The starting design was a 72-residue minibinder, largely helical with a loop at its N-terminus, and it had no reliably predicted position on its target, the ribosomal protein S18 acetylase RimI from Marinococcus. All structures and outcomes here were computed, and none was tested in the laboratory.

Target sequence: MIRLVQEEDYEAVRRVAELTWEHTYKNLIPARTREAFIDAAYSKKMFDVKRGESIFLAAVTESVLIGYINVLQQEEAELAALYVLPEYQRAGWGQKLFDAGMEYISAEKKTVTVYVEEGNTRAEAFYEKQGFRETERFTEMFMATPLKTIKMERGLPR

Starting binder sequence: QNFSGNLAFPASKVRRYFVRFLKIARKLLGIAGEDIDVDEMSIDELVDYVEEIEARLTEDEVFDVWKEVFMN

Computed backbone of the complex, before any changes:
């Protein structure tokens, strides 16, 4: 089922984030940076902020939280996170989370944006299938390391 | 339905999160009253330094900086 993230989900959400980041970024981002980032972005206080100030939905099967989506709504919508545990990825949970997240977006928003690291072909393929298209590609320098990002956007139907 | 939800997601934002991590460090330095050039630090040095500064501040001061940077 897809539902709002609840207070009791803290440890499960944090665990999904940790496992997903390790799997995805193990060879792209230094371990210390990943750890510092997780500690801050998924602290209990930041978790509560996400619950109160953003779209924050969980995928739950057999009483186990196996994924979540987070969508920010500033001027337009931004898909900040969409995670599913690896062992559940072939069962359409990412699609269910995505569809539910899009339904929660305020009616006045016209587009949703996602940023994908160049080379993350699984993410690129998923978003292309959802109707996202690349609108911009750019490089940001991080301590002399070029970080290449693809901005993808999709229209929101009305 | 291969690869549904197998996604490196805040990923596209992790690099923006690193730029934000430098911004966090600069904001924390300002609160702590320190004048240190973090742009020249290695990643390991920067992480250690941020942890050191955060240990000298209140939880609310630290949280307010992180919330400002991550939610905006």
């Amino acid at each position: 089922m897809i539902r709002l993230v609840q207070e009791e989900d803290y440890e499960a959400v944090r665990r999904v984030a940790e496992l997903t980041w390790e799997h995805t970024y193990k060879n792209l981002i230094p371990a210390r940076t990943r750890e510092a980032f997780i500690d801050a972005a998924y602290s209990k206080k930041m978790f509560d902020v996400k619950r109160g100030e953003s779209i924050f939905l969980a995928a739950v099967t057999e009483s186990v939280l196996i994924g979540y989506i987070n969508v920010l709504q500033q001027e337009e919508a931004e898909l900040a996170a969409l995670y599913v545990l690896p062992e559940y990825q072939r069962a359409g949970w990412g699609q269910k989370l995505f569809d539910a997240g899009m339904e929660y977006i305020s009616a006045e928003k016209k587009t949703v944006t996602v940023y994908v690291e160049e080379g993350n072909t699984r993410a690129e393929a998923f978003y292309e299938k959802q109707g996202f298209r690349e609108t911009e590609r750019f490089t940001e320098m991080f301590m002399a390391t070029p970080l290449k990002t693809i901005k993808m956007e999709r229209g929101l139907p009305r | 339905q291969n690869f549904s939800g197998n996604l490196a997601f805040p990923a596209s934002k992790v690099r923006r999160y690193f730029v934000r991590f430098l911004k966090i460090a600069r904001k924390l330095l300002g609160i702590a009253g320190e004048d240190i050039d973090v742009d020249e630090m290695s990643i390991d040095e920067l992480v250690d330094y941020v942890e050191e500064i955060e240990a000298r501040l209140t939880e609310d001061e630290v949280f307010d900086v992180w919330k400002e940077v991550f939610m905006n």

Each variant was made from the best design so far, called the reference, and compared with it. Replacements were always in the binder.

The first variant was F18->M + M41->L + D48->E, in helix 1, a loop and helix 3 respectively. With the binder unplaced, the old residues had no assignable contacts. Predicted binding was essentially unchanged. The replacements preserved hydrophobic character or charge, and the binder still found no definite position.

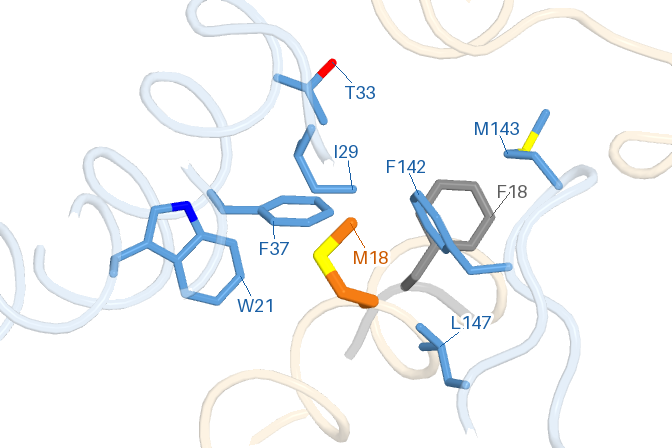
Binder replacement F18->M, with the old side chain gray, the new one orange, and target residues including W21, I29, F37 and F142 blue. Throughout, dashed lines are the polar contacts of just the one model drawn; a bond that most other predictions lack is treated as absent in the text.

Q1->N shortened the amide side chain at the N-terminus, which had no known partner. This left predicted binding about the same and the placement uncertain.

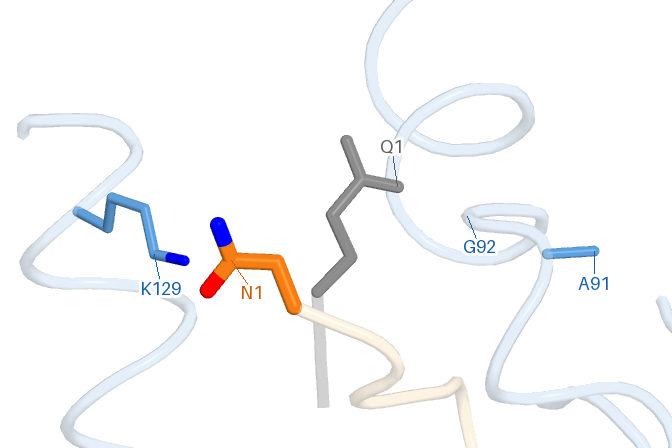
Q1->N with target residues A91, G92 and K129.

A11->L + V14->A + S42->T enlarged one side chain of helix 1, trimmed another and added a methyl group in a loop, all at positions without established contacts. Predicted binding was again unchanged, and there was no dependable interface to interpret.

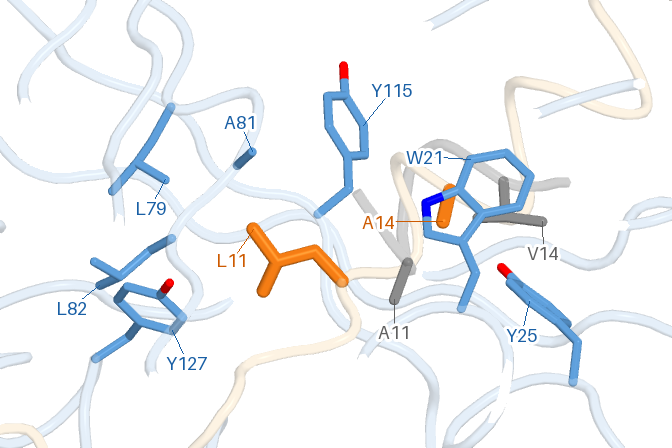
A11->L and V14->A with target residues including W21, Y25, A81 and Y115.

I43->L moved the branch point of a helix 3 side chain that had no defined partner. There was no appreciable change in predicted binding, so the starting design remained the reference. L43 did rest against the target's F142 and M143, suitable nonpolar neighbours, but that contact apparently was not enough.

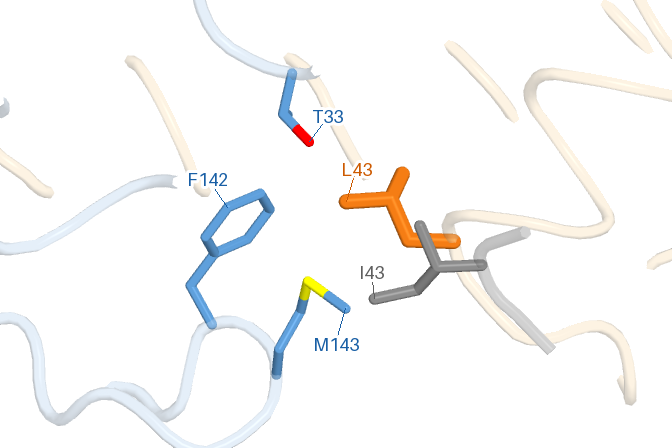
I43->L with target residues T33, F142 and M143, the old binder superimposed on the new pose.

S4->G + V14->M + V38->M altered the N-terminal loop, helix 1 and helix 2, where none of the old residues had identifiable contacts. Predicted binding was greatly improved, and this variant became the reference.

The binder now had a defined position. The backbone of G4 hydrogen-bonded to target R122, and M14 lay against a hydrophobic patch formed by the target's W21, Y25, I29 and F37. M38 made no lasting contact with the target. Glycine may have let the loop adopt a better shape, and M38 may have affected the binder's own packing. Because all three replacements arrived together, none could be given the credit.

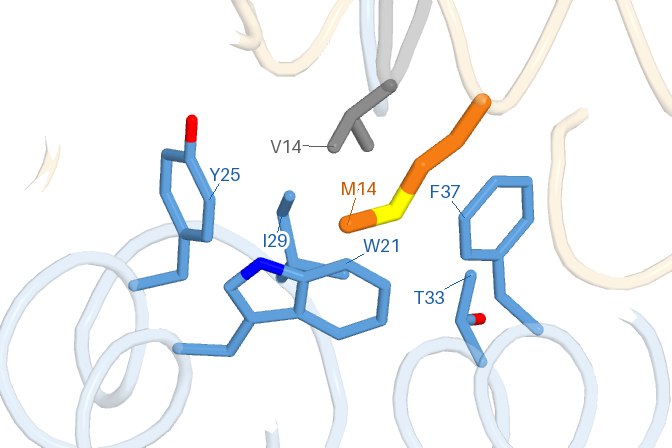
V14->M with target residues W21, Y25, I29, T33 and F37.

Next came G4->S + Y17->F + S42->T. In the reference, G4 had its backbone bond to target R122, Y17 in helix 1 leaned on target F37, and the loop residue S42 had no regular partner. Predicted binding was roughly unchanged, and the reference was kept.

S4 hydrogen-bonded to target Q89 and lay against R122, while F17 maintained the F37 contact without a hydroxyl. The binder's F3 and N6 lost their contacts with target T24. Glycine at position 4 was thus dispensable, at least in this combination.

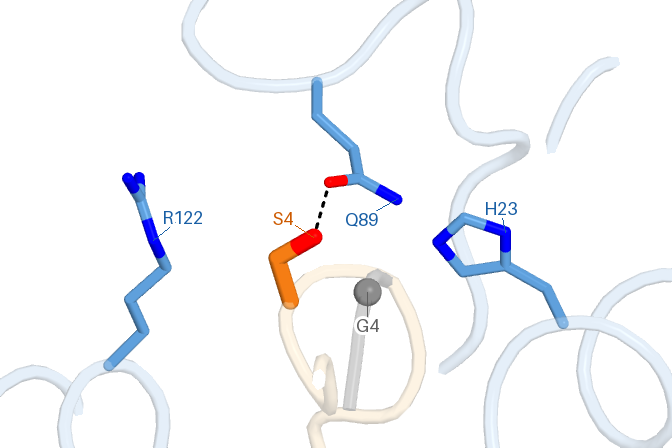
G4->S with target residues H23, Q89 and R122.

S42->T was then made alone, at the same loop serine that lacked a consistent target contact. Predicted binding was sharply reduced. T42 only grazed target M143, but the binder shifted. Its F18 gained contacts with target I29 and F142, while its F3 lost hold of target T24.

A beta-branched residue can restrict a loop, yet the preceding variant had carried this replacement without harm. The other replacements there may have compensated, but the contacts did not explain the difference.

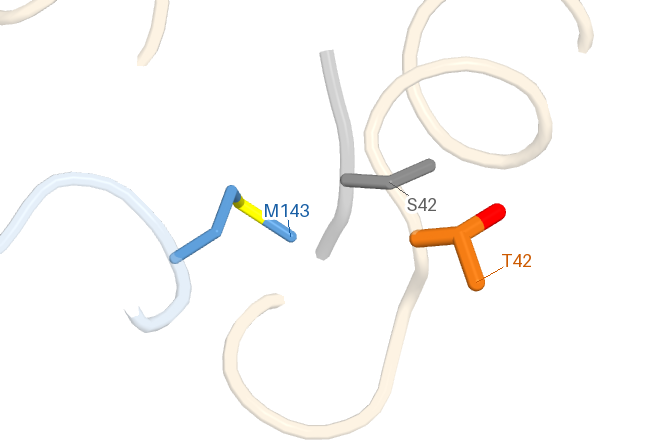
S42->T with target residue M143, the old binder superimposed on the new pose.

A8->G + S12->F + K67->R changed three interface residues. A8 in the N-terminal loop touched target A81. S12 in helix 1 touched target E140 and hydrogen-bonded to T149. K67 in helix 4 lay against target V49 and formed a salt bridge with E53. The combination greatly reduced predicted binding, and the binder could no longer be placed reliably. Arginine kept the charge, so the lost methyl at position 8, or a bulky ring in place of the hydroxyl at 12, seemed likelier causes.

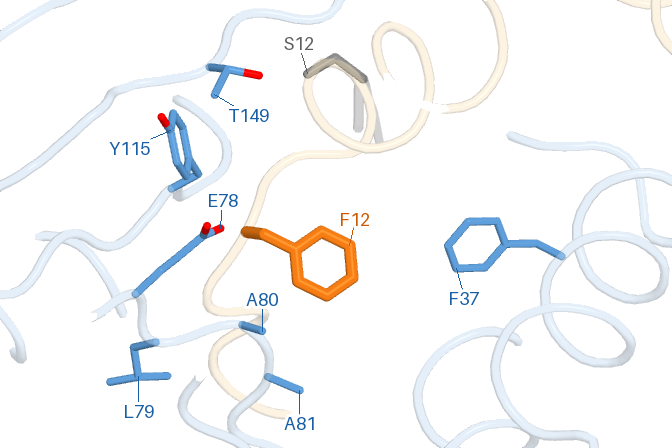
S12->F with target residues including E78, A81, Y115 and T149, the variant superimposed on the earlier design's pose.

E68->K reversed a charge in helix 4, at a residue with no persistent target contact. Predicted binding stayed about the same, and the replacement was not kept. K68 found no partner either, which probably explained why both charges were tolerated. Elsewhere, the binder's Q1 and N6 lost contact with target L28 and T24 respectively, at no evident cost.

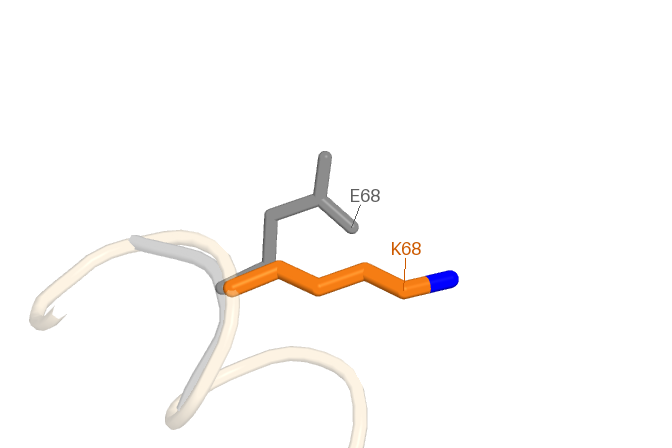
E68->K, with no target residue near enough to be drawn.

M14->V restored the original valine in helix 1, removing the methionine that touched target W21, Y25, I29 and F37. Predicted binding was improved, and this variant became the reference.

V14 reached only W21 and F37 of that patch. However, binder L7 gained a contact with target Y127, F18 met target A36, and the backbone of N72 bonded to target Q74, while Q1 and F3 gave up some contacts. The smaller side chain may have let the rest of the binder settle better. This single replacement also suggested that the earlier gain had come from G4, M38 or both, despite the conspicuous contacts of M14.

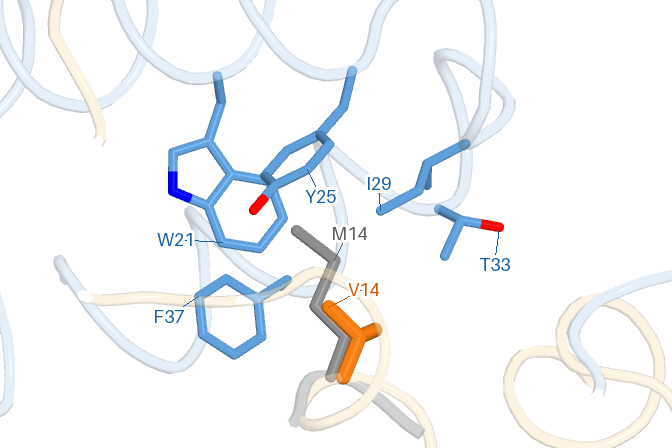
M14->V with target residues W21, Y25, I29, T33 and F37.

G5->F + N6->F + P10->I put large hydrophobic side chains into the N-terminal loop. G5 had shared a backbone-to-backbone hydrogen bond with target V84. N6 had touched target T20, T24 and Y83 and hydrogen-bonded to Y25, and P10 had rested on target Y115, E117 and T149. A large reduction in predicted binding followed, leaving no trustworthy pose. The loop plausibly needed the flexibility of glycine, the amide of asparagine or the rigidity of proline, though these effects were not separated.

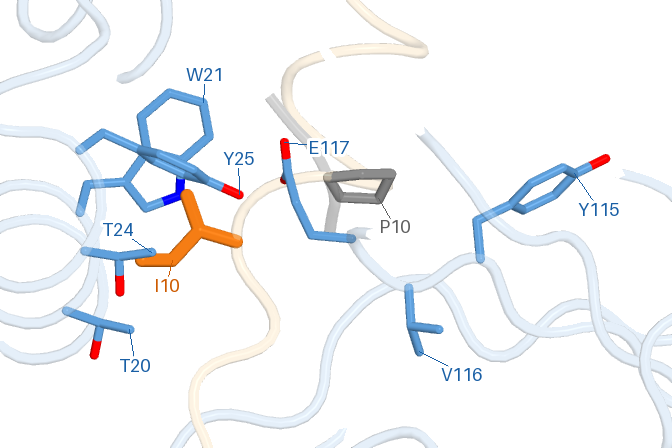
P10->I with target residues including Y25, Y115 and E117, the variant superimposed on the earlier design's pose.

R16->K + F63->I + F70->V involved helices 1 and 4. R16 lay on target F138 and formed a salt bridge with E140. F63 covered target K45, M46 and V49, and F70 covered target F37, A40, A41 and M46. Predicted binding was strongly reduced.

K16 still touched E140 but without the salt bridge, I63 kept only K45, and V70 kept only A41 and M46. The salt bridge from binder D60 to target K45 also disappeared. The smaller side chains apparently could not span the surfaces reached by the arginine and the two rings.

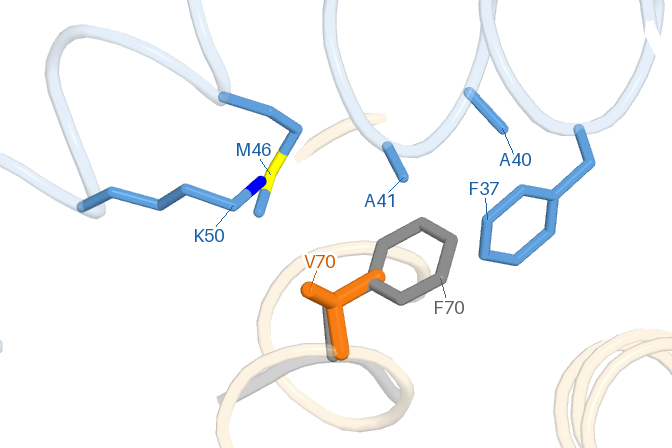
F70->V with target residues F37, A40, A41, M46 and K50.

F3->L + F63->A + N72->Q altered both ends of the chain, along with the ring lying on target K45, M46 and V49. F3 had touched target A123 and made a backbone hydrogen bond to Q89, and N72 had made one to target Q74. Here predicted binding was much reduced, and the placement became uncertain. Backbone bonds can survive a change of side chain, so removal of the F63 ring was a reasonable, though unproven, suspect.

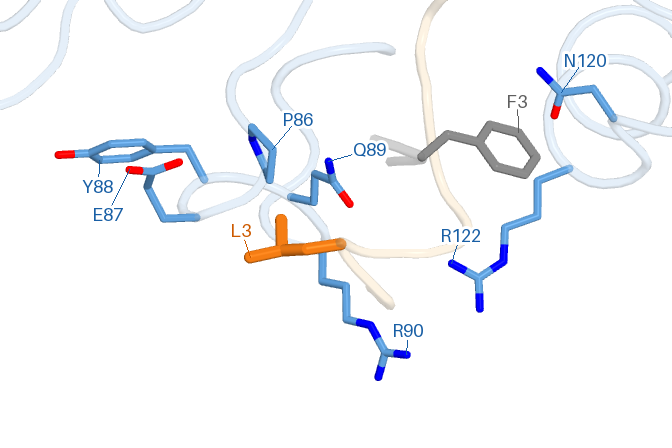
F3->L with target residues including Q89, R90 and R122, the variant superimposed on the earlier design's pose.

In D44->S + F63->E + K67->F, the helix 3 aspartate had hydrogen-bonded to target T33, F63 and K67 had both touched target V49, and K67 had paired with target E53. The result was severely reduced predicted binding, with no clear pose. Glutamate would bring a charge against the nonpolar M46 and V49 of the target, and phenylalanine could not form the salt bridge. Either could have contributed, as could the shorter side chain at 44.

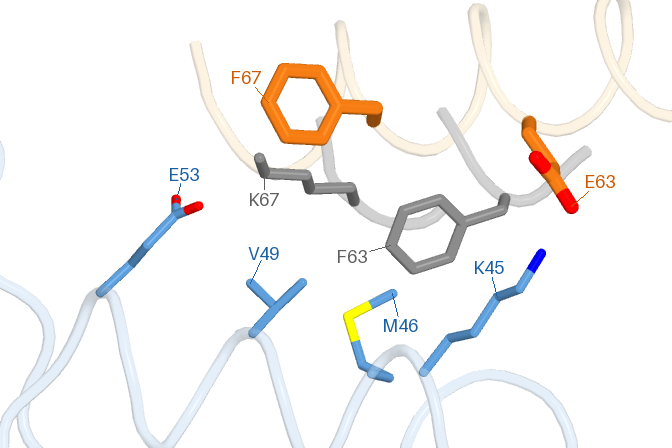
K67->F and F63->E with target residues K45, M46, V49 and E53, the variant superimposed on the earlier design's pose.

A8->G + F63->Y + F70->V removed the methyl that touched target A81 and changed both helix 4 rings adjoining target M46. Predicted binding was reduced by a wide margin, and no dependable interface remained. Keeping an aromatic ring at 63 did not suffice, but tyrosine itself could not be judged, since each accompanying replacement had already appeared in a much poorer variant.

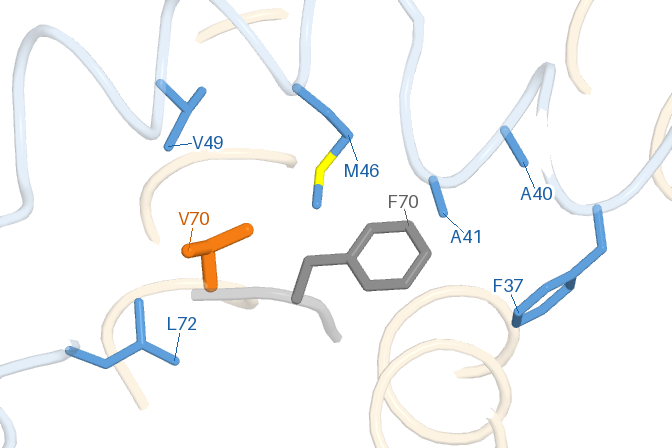
F70->V with target residues including F37, A40, A41 and M46.

A8->Q placed a longer, polar side chain where the loop alanine met target A81. On its own, it greatly reduced predicted binding. The binder shifted, with Q8 lying against target R122 and binder A11 taking over the A81 contact. The neighbouring L7 lost its packing against target L82 and Y127. Glutamine was probably too large for the site. Glycine had also accompanied large losses, which was consistent with a close fit for alanine, although glycine was never tried alone.

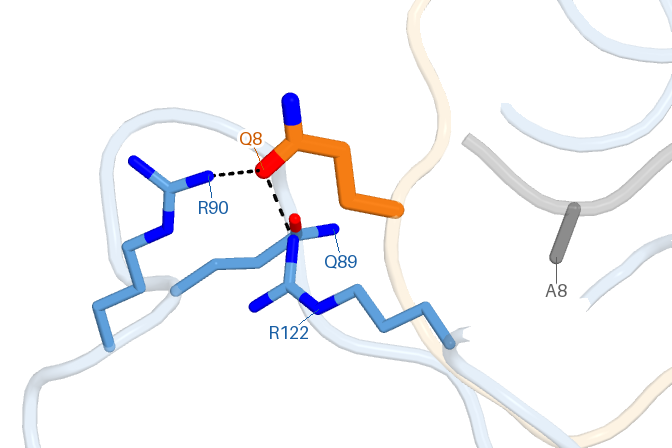
A8->Q with target residues Q89, R90 and R122, the old binder superimposed on the new pose.

The best design overall was the reference produced by M14->V, which differed from the start only by S4->G + V38->M. Its predicted binding was greatly improved over the start, and its interface was modelled with confidence.

Final binder sequence: QNFGGNLAFPASKVRRYFVRFLKIARKLLGIAGEDIDMDEMSIDELVDYVEEIEARLTEDEVFDVWKEVFMN

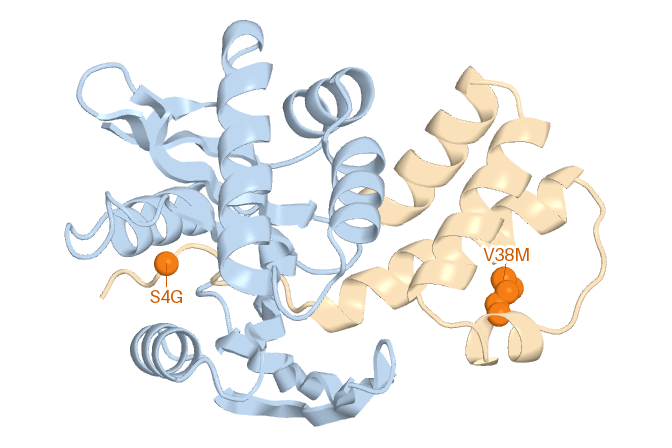
The whole final complex, with the target pale blue, the binder pale orange and the side chains that differ from the start as orange spheres.

For this target, the predictions favored a closely fitted N-terminal loop. Binder G5 and L7 paired backbones with target V84 and L82, the polar N6 bonded to target Y25, and the small A8 sat on target A81. The hydrophobic surface around target W21 and F37 took the binder's aromatic F9, Y17 and F18, with compact valine preferred to methionine at 14. Glycine at 4 and methionine at 38 were favored as a pair, though their separate roles remained unresolved.

Along the helices, the predictions favored I43 against target F142 and M143, and large nonpolar rings at 63 and 70 against the target stretch from F37 to V49. Complementary charges completed the interface: binder K13, R16 and K67 met target E78, E140 and E53, while binder D48 and E51 met target R32 and binder D60 met target K45. The clearest things to avoid were glutamine at 8 and threonine introduced alone at 42. On the weaker evidence of combined replacements, the predictions also disfavored added bulk at 5, 6, 10 and 12, smaller side chains at 63 and 70, and loss of the salt bridges at 16 and 67.